# An antibody Fv against a Ferrimonas DUF3718 protein

The binder covered a surface of strands, loops and helical segments on a DUF3718 domain-containing protein from Ferrimonas. The sequence used may be just one domain of that protein. All structures and binding effects described here were inferred by computation, not observed.

Target sequence: MKTLLLASAVLMTTTVGATEFVAADNSRETKLCMAAATANTLQMNVAIDRSGYKLQSIARGIACNDEPINFFAARYNDDQRVVDRLNRHSRTKAKVNITDLARNENKTIIIGGSAVQ

Starting design: VH: QVQLVQSGAEVKKPGSSVKVSCKASGGTSSYYRFSWVRQAPGQGLEWMGWILTGPGTANYAQKFQGRVIITADESSNTAYMELNSLKSEDTAVYYCAKHPSPSEEDDDPNSNLIIAIWGQGTMVTVSS VL: DIVLTQTPLSLPVSLGDQASISCRSSQSLPEKVLLLLLHWYLQKPGQSPKLLIYKASNRASGVPDRFSGSGSGTDFTLKISRVEAEDLGVYFCSQVSLSIPYTFGAGTKLELK

Here is the predicted structure of the unmutated complex.
């Protein structure tokens, strides 16, 4: 008889303003995507260092919620230095969004990352 | 507006394999997420798996693990589903479907988790 | 594995009736997360499925406002305020888990009495 394990999912979350970001898993790709959405420059540097990836590999090889990480950062991160750094190392630069941040409304957003093979 | 066109109907013998193609056109996304869903006659929908182009790693429903191979050609925005060791119970319509991307939807969070656009379906008949 | 339980499996109606279809998720997640993962589809006879409601309550483009979706805890409901002939078909709820797979309910056939 196979014992059914009742797993209480521990949701890894980060709140920025009114927005709650929920990590879909604990992979290093998802951790990088969480940082791309929520981290300041210093926190992003730490996340990059802990990932074991080189910055160019991240900027060119990580997808967050099905888009390139630099586009994802431009969508959610209000620290322009994070966005600019990812853009400099990306194949295609994301346009900086200066308009109102709809992402600052009371929202819950699930973040999932994957590596480009 | 994205459109999905699937390969034509197939008749197969038990024990053989089938490979269905699905080509996306009209989109502007960097990456495309495709799901494969089948429907046996008179039955419900079964999700088989998905792939994100670019990363290229497929994920499969447990029922199909070991029999299905989902692949993609990023340069042509085409996904493929190959089902091996066919049995009569594999007779079904096979749908490809596309998840929205943020560039295709007006910043709607987590649209990537929604199956939104469906192909026309491909009938696969497995008979002796 | 996530199980989505739809009730009823068959719903006979007359045109102009209200209709209500239920979907219960076995997934143990906070309601505000679970709402983001649950979607509704309509498959008319001889057609591919079409997205009807996404994230529990949002109507897809071109879906009339007589369709509404809601959820409480793990219980989700699709309502049709006035059934029209074009609404007949099979309704499926679906859910993605945070970690895969994507799952469909067994379907609810909306049909004329």
């Amino acid at each position: 008889m196979k014992t059914l394990l009742l797993a209480s999912a521990v949701l890894m979350t980060t709140t920025v303003g009114a927005t709650e970001f929920v990590a879909a898993d604990n992979s290093r790709e998802t951790k990088l995507c969480m940082a791309a959405a929520t981290a300041n420059t210093l926190q992003m540097n730490v996340a990059i260092d802990r990932s074991g990836y080189k910055l160019q590999s991240i900027a060119r090889g990580i997808a967050c919620n099905d888009e390139p990480i630099n586009f994802f950062a431009a969508r959610y991160n209000d620290d322009q230095r994070v966005v600019d750094r990812l853009n400099r190392h990306s194949r295609t630069k994301a346009k900086v969004n200066i308009t109102d941040l709809a992402r600052n409304e009371n929202k819950t957003i699930i973040i999932g990352g994957s590596a480009v093979q | 507006q994205v459109q999905l066109v699937q390969s034509g109907a197939e008749v197969k013998k038990p024990g053989s394999s089938v490979k269905v193609s699905c080509k996306a056109s009209g989109g502007t996304s960097s990456y495309y997420r495709f799901s494969w869903v089948r429907q046996a006659p008179g039955q419900g929908l079964e999700w088989m798996g998905w792939i994100l182009t670019g990363p290229g790693t497929a994920n499969y429903a447990q029922k199909f693990q070991g029999r299905v191979i989902i692949t993609a050609d990023e340069s042509s925005n085409t996904a493929y589903m190959e089902l091996n060791s066919l049995k009569s119970e594999d007779t079904a319509v096979y749908y490809c479907a596309k998840h929205p991307s943020p560039s295709e939807e007006d910043d709607d969070p987590n649209s990537n988790l929604i199956i939104a656009i469906w192909g026309q379906g491909t009938m696969v008949t497995v008979s002796s | 594995d996530i199980v989505l339980t739809q009730t009823p499996l068959s719903l006979p109606v007359s045109l102009g009736d209200q209709a209500s279809i239920s979907c219960r998720s076995s997934q143990s997640l906070p309601e505000k997360v679970l709402l983001l993962l649950l979607h509704w589809y309509l498959q008319k006879p001889g057609q591919s499925p079409k997205l009807l409601i996404y994230k529990a309550s949002n109507r897809a483009s071109g879906v009339p406002d007589r369709f509404s979706g809601s959820g409480s805890g793990t219980d989700f409901t699709l309502k049709i305020s006035r059934v029209e002939a074009e609404d007949l078909g099979v309704y499926f709820c679906s859910q993605v888990s945070l970690s895969i797979p994507y799952t469909f309910g067994a379907g609810t056939k909306l049909e004329l009495k």

Residues are numbered sequentially along each chain, not by an antibody scheme, and the binder's are marked heavy or light.

## CDR-L1 and CDR-H1

Step 1 was light V33F, replacing a valine that grazed target L11, V22, T108 and I110. The substitution was predicted to weaken binding greatly. The variant had no reliable placement on the target, perhaps because a rigid ring was too bulky for this mostly hydrophobic spot.

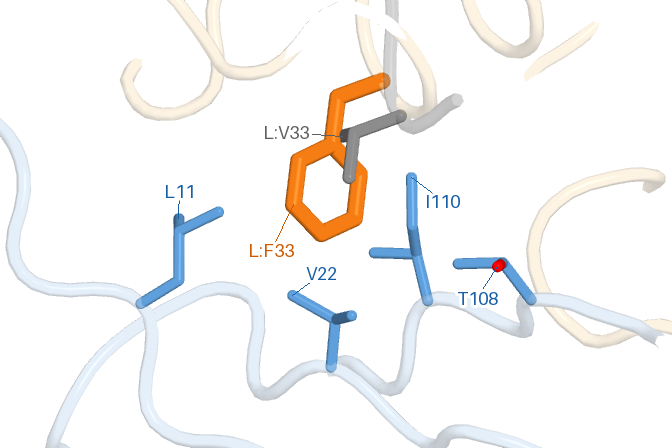
Light V33F laid onto the earlier pose near target L11, V22, T108 and I110, with the old side chain gray, the new one orange and target residues blue. Throughout, dashed lines are the polar contacts of just the one model drawn; the text goes by what most predictions agree on, which may be fewer bonds.

Step 2, heavy Y31V, replaced a tyrosine lying against target A63, E67 and P68. The variant was modelled as a far worse binder than the best design so far. Its position on the target was uncertain. Aromatic rings pack well against proline, and the short valine probably could not span the same patch.

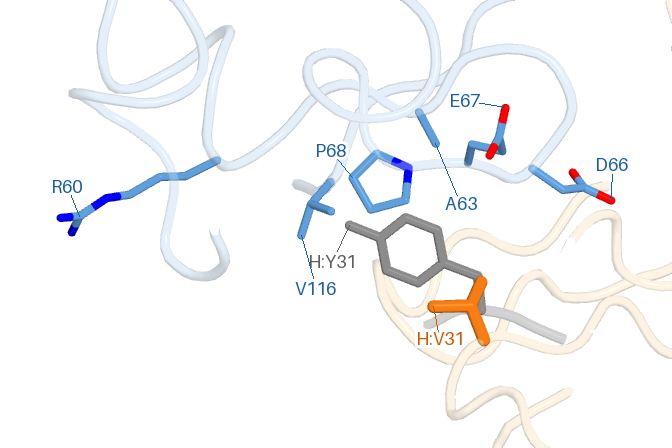
Heavy Y31V with target R60, A63, D66, E67, P68 and V116.

Step 3 combined heavy Y31R, heavy D107S and light V33I. The tyrosine had rested on target A63, E67 and P68, the aspartate had formed a salt bridge with target R75, and the valine had skimmed the patch around target V22. The computed verdict on binding was strongly unfavorable. No dependable complex emerged. Losing the tyrosine again was a plausible cause, though the changes were not separated.

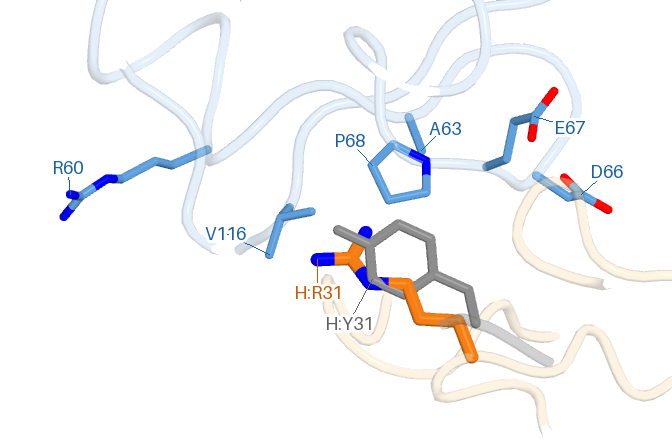
Heavy Y31R laid onto the earlier pose near target A63, E67 and P68.

Step 4, light P30I, replaced a proline packed against target L11. The predicted effect was highly unfavorable for binding. The variant found no convincing pose. Isoleucine should suit a leucine neighbor, so the proline may have mattered more for holding CDR-L1 in shape.

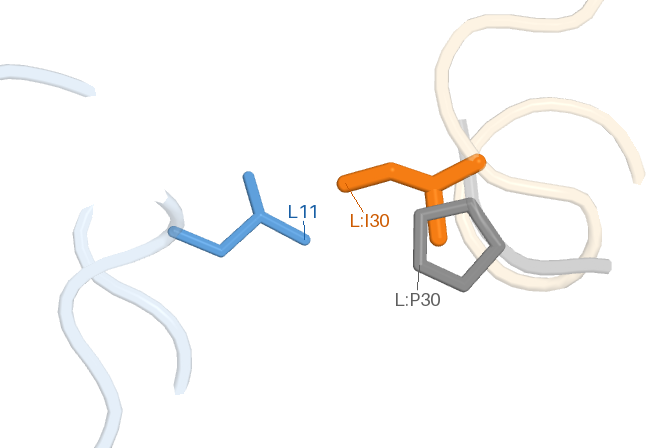
Light P30I laid onto the earlier pose beside target L11.

## The central loop and the flanking contacts

Step 5 paired heavy N112T with light P30E. The asparagine had lain against target N65 and D66, and the proline against target L11. The pair was flagged for a large predicted loss of affinity. The complex could not be modelled with confidence. Removing the proline may have sufficed, as in step 4, leaving the threonine's effect unknown.

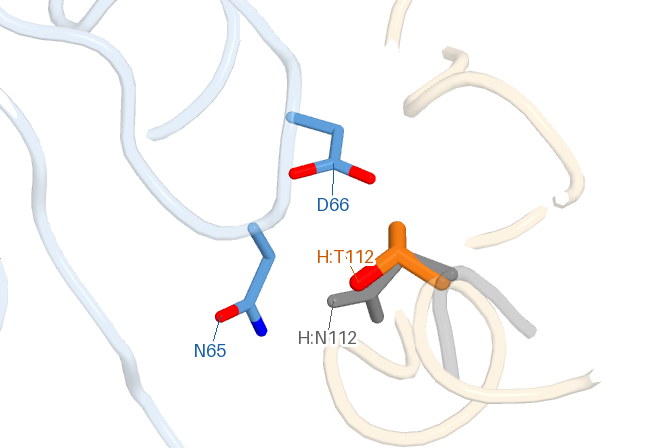
Heavy N112T laid onto the earlier pose beside target N65 and D66.

Step 6 made heavy Y31F, heavy P55A and light L35V. The tyrosine had covered target A63, E67 and P68, the proline had met target S114, A115 and V116, and the leucine had no lasting target contact. Together they were predicted to weaken binding sharply. No trustworthy pose remained. The missing hydroxyl, a looser CDR-H2 or altered packing within CDR-L1 could each have contributed.

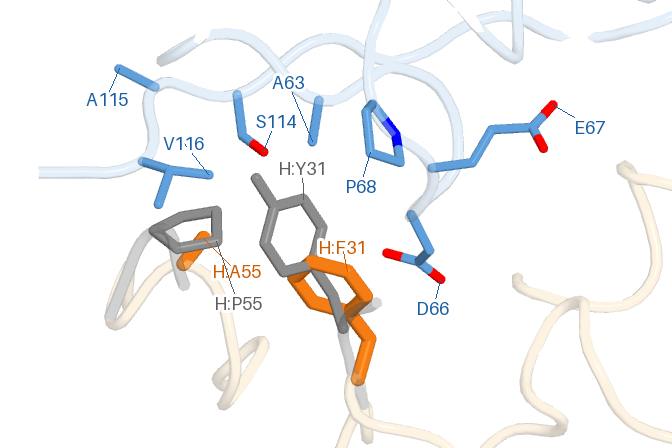
Heavy P55A and heavy Y31F with target A63, E67, P68 and S114 to V116.

Step 7 joined heavy P55V to light L36I. The proline had sat on target S114 to V116, and the leucine on target T108 and I110. This variant was computed to be a much poorer binder than the best design so far. Its binding mode was unresolved. Both new side chains were hydrophobic but branched next to the backbone, which may have disturbed the fit. The starting design still stood.

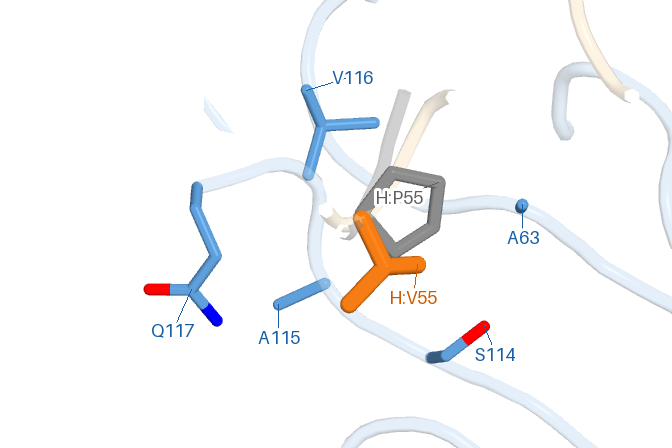
Heavy P55V laid onto the earlier pose near target S114, A115 and V116.

## Around target D66 and E67

Step 8 introduced heavy P102L and heavy N112Y. The proline had touched target E67, and the asparagine target N65 and D66. The computed verdict on binding was favorable, and both were carried forward.

Heavy L102 reached target R75 as well as E67. Heavy Y112 kept the old packing and hydrogen-bonded to target N65 and the backbone of target I110 and G112. Nearby, the heavy P109 backbone bonded to target N65, while heavy N110 gave up packing on target I110 and gained a bond to the target T108 backbone. The longer side chains probably helped tie the acidic loop to its neighbors, though neither was tested alone.

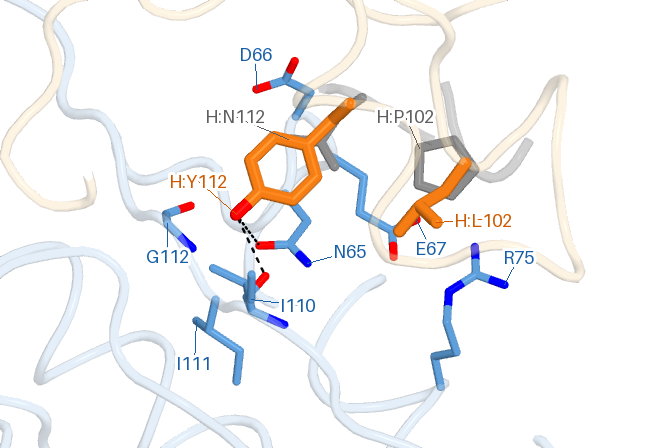
Heavy N112Y and heavy P102L with target N65, D66, E67, R75, I110 and G112.

Step 9 made heavy L102R, light V33I and light I100L. The leucine had packed on target E67 and R75, the valine had brushed target V22 and I110, and the isoleucine had no persistent contact. The predicted effect was favorable for binding, and all three were kept.

Heavy R102 retained the packing and hydrogen-bonded to target Y76, although its positive charge lay near target R75. Light I33 settled against target V22, while light L100 also made no steady contact. The new hydrogen bond and the slightly fuller hydrophobic packing were both plausible contributors.

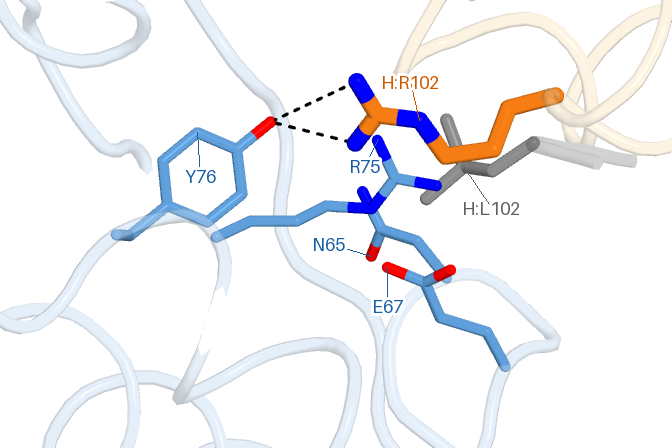
Heavy L102R with target N65, E67, R75 and Y76.

Step 10, heavy R33D, replaced an arginine that packed against target D66, formed a salt bridge with it and hydrogen-bonded to target S114. It was flagged for a steep predicted drop in affinity. The variant had no credible pose, probably because the reversal broke the bridge and set one negative charge against another.

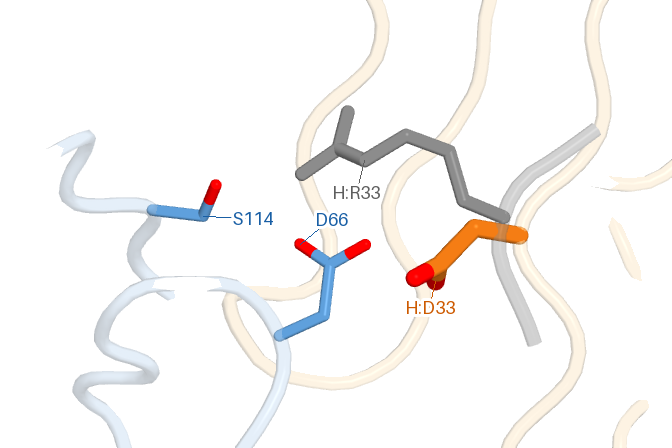
Heavy R33D laid onto the earlier pose near target D66 and S114.

## The strand from target T108 to I110

Step 11 was heavy P109G. The proline had packed on target I109 and bonded through its backbone to target N65. The substitution was predicted to leave binding about as it was, and it was not adopted. Glycine kept the backbone bond, while the I109 packing and the salt bridge from heavy D107 to target R75 disappeared. Neither lost contact seemed essential.

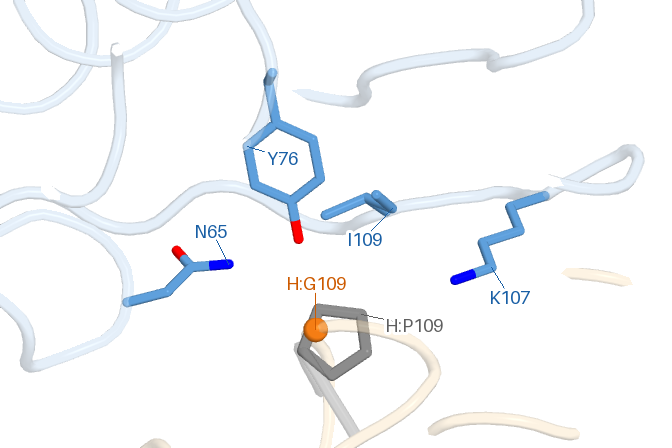
Heavy P109G with target N65, Y76, K107 and I109.

Step 12 combined heavy N110L, light K32R and light I33V. The asparagine had hydrogen-bonded to the backbone of target T108 and I110, the lysine had paired with target E20, and the isoleucine had packed on target V22. The variant was modelled as a far weaker binder than the best design so far. It could not be placed reliably. Leucine's side chain cannot form hydrogen bonds, making it a reasonable but unproven suspect.

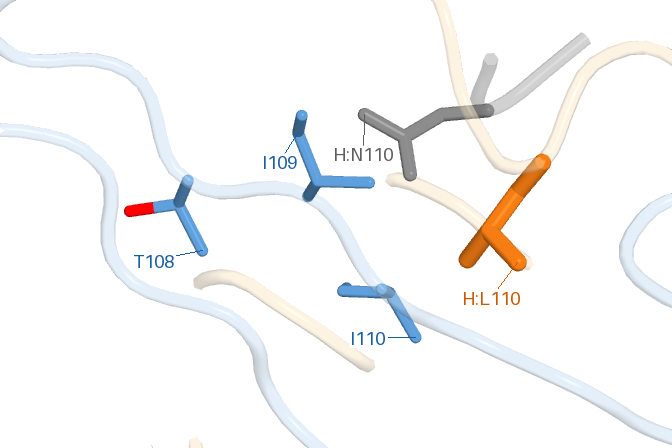
Heavy N110L with target T108, I109 and I110.

Step 13 made heavy S30I, heavy P109G and light L37R. The serine had only just reached target P68, the proline had contacted target N65 and I109, and the leucine had rested on target I110. The computed verdict on binding was very unfavorable. No well-defined complex resulted. Since the glycine was tolerated alone, suspicion fell on the other changes, especially the charge placed against hydrophobic target I110.

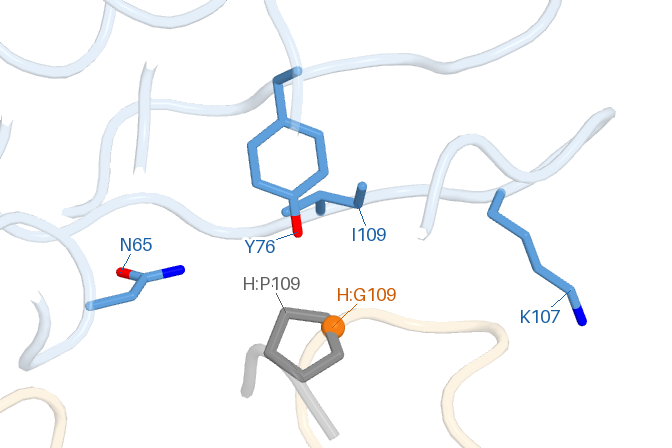
Heavy P109G with target N65, Y76, K107 and I109.

## CDR-L3 and target A24

Step 14, light S99G, replaced a serine in glancing contact with target A24 and D25. The predicted effect was favorable for binding, and the glycine was kept. Its backbone hydrogen-bonded to that of target A24, probably because losing the side chain allowed a closer approach or a new backbone angle. Elsewhere, target R75 lost its salt bridge with heavy D107 and gained a hydrogen bond to the heavy S103 backbone.

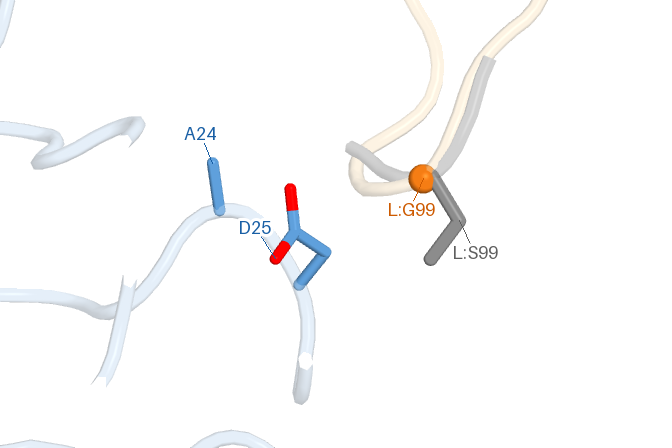
Light S99G with target A24 and D25.

Step 15 brought together heavy S103H, light L36F and light L98F. The serine's backbone had bonded to target R75, light L36 had packed on target T108 and I110, and light L98 on target A24 and I110. The set was flagged for a large predicted loss of affinity.

The binder adopted a different pose. Heavy H103 had no stable contact, light F36 kept the same partners, and light F98 added target N65 and G112. The added bulk around target I110 may have forced the shift.

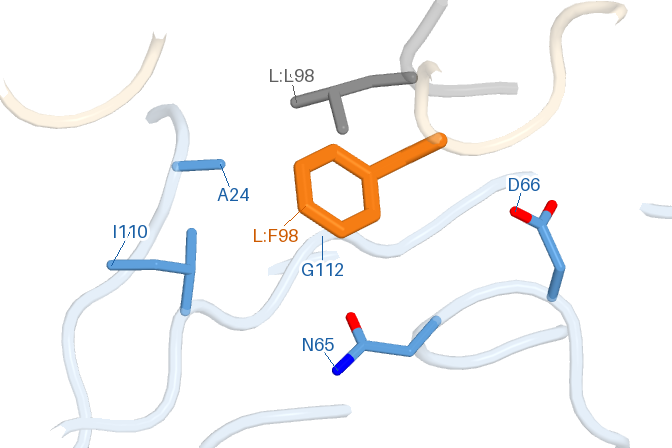
Light L98F with target A24, N65, D66, I110 and G112, the old binder laid onto the new pose.

Step 16 made light L98F alone, replacing the leucine on target A24 and I110. It was predicted to weaken binding and was not kept. The ring packed on target L11, V22 and A24 but left I110, and the heavy S103 bond to target R75 was lost. Here and in step 15, phenylalanine seemed unable to reproduce the leucine's fit.

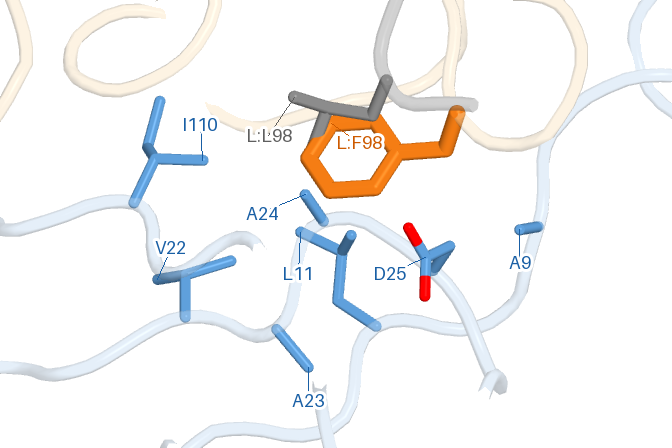
Light L98F with target L11, V22, A24 and I110.

## What this target wants from a binder

The best design overall came from step 14 and carried heavy P102R and N112Y with light V33I, S99G and I100L. It was predicted to bind far better than the start, with a confidently modelled interface.

Final design: VH: QVQLVQSGAEVKKPGSSVKVSCKASGGTSSYYRFSWVRQAPGQGLEWMGWILTGPGTANYAQKFQGRVIITADESSNTAYMELNSLKSEDTAVYYCAKHPSRSEEDDDPNSYLIIAIWGQGTMVTVSS VL: DIVLTQTPLSLPVSLGDQASISCRSSQSLPEKILLLLLHWYLQKPGQSPKLLIYKASNRASGVPDRFSGSGSGTDFTLKISRVEAEDLGVYFCSQVSLGLPYTFGAGTKLELK

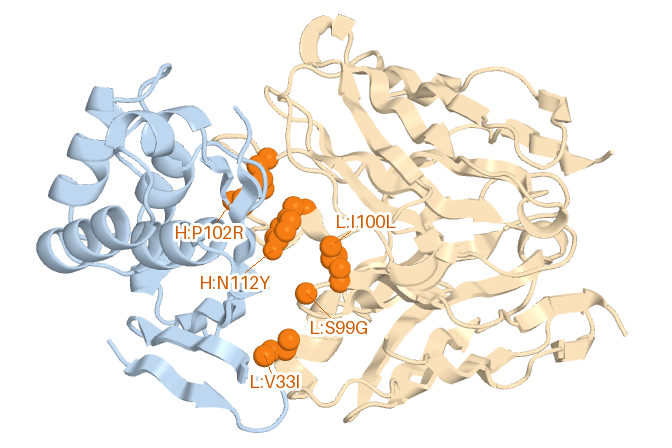
The whole final complex, with the target pale blue, the binder pale orange and side chains that differ from the start as orange spheres.

At the acidic loop, the predictions favored positive charge: heavy R33 against target D66, and heavy R102, which formed a salt bridge with target E67 in the final model. They also favored tyrosine at heavy 31, covering target A63, E67 and P68, and at heavy 112, reaching the strand backbone. Heavy N110 and light G99 supplied further hydrogen bonds to the target backbone.

On the hydrophobic patch of target L11, V22 and I110, the predictions favored aliphatic side chains, with isoleucine at light 33 and leucines at light 36, 37 and 98. Light K32 paired with target E20 nearby.

The clearest things to avoid, by these predictions, were phenylalanine at light 33 or 98, a negative charge at heavy 33, a small side chain at heavy 31, and replacing light P30. Changes to heavy P55 and N110 also accompanied predicted losses, but only in combinations.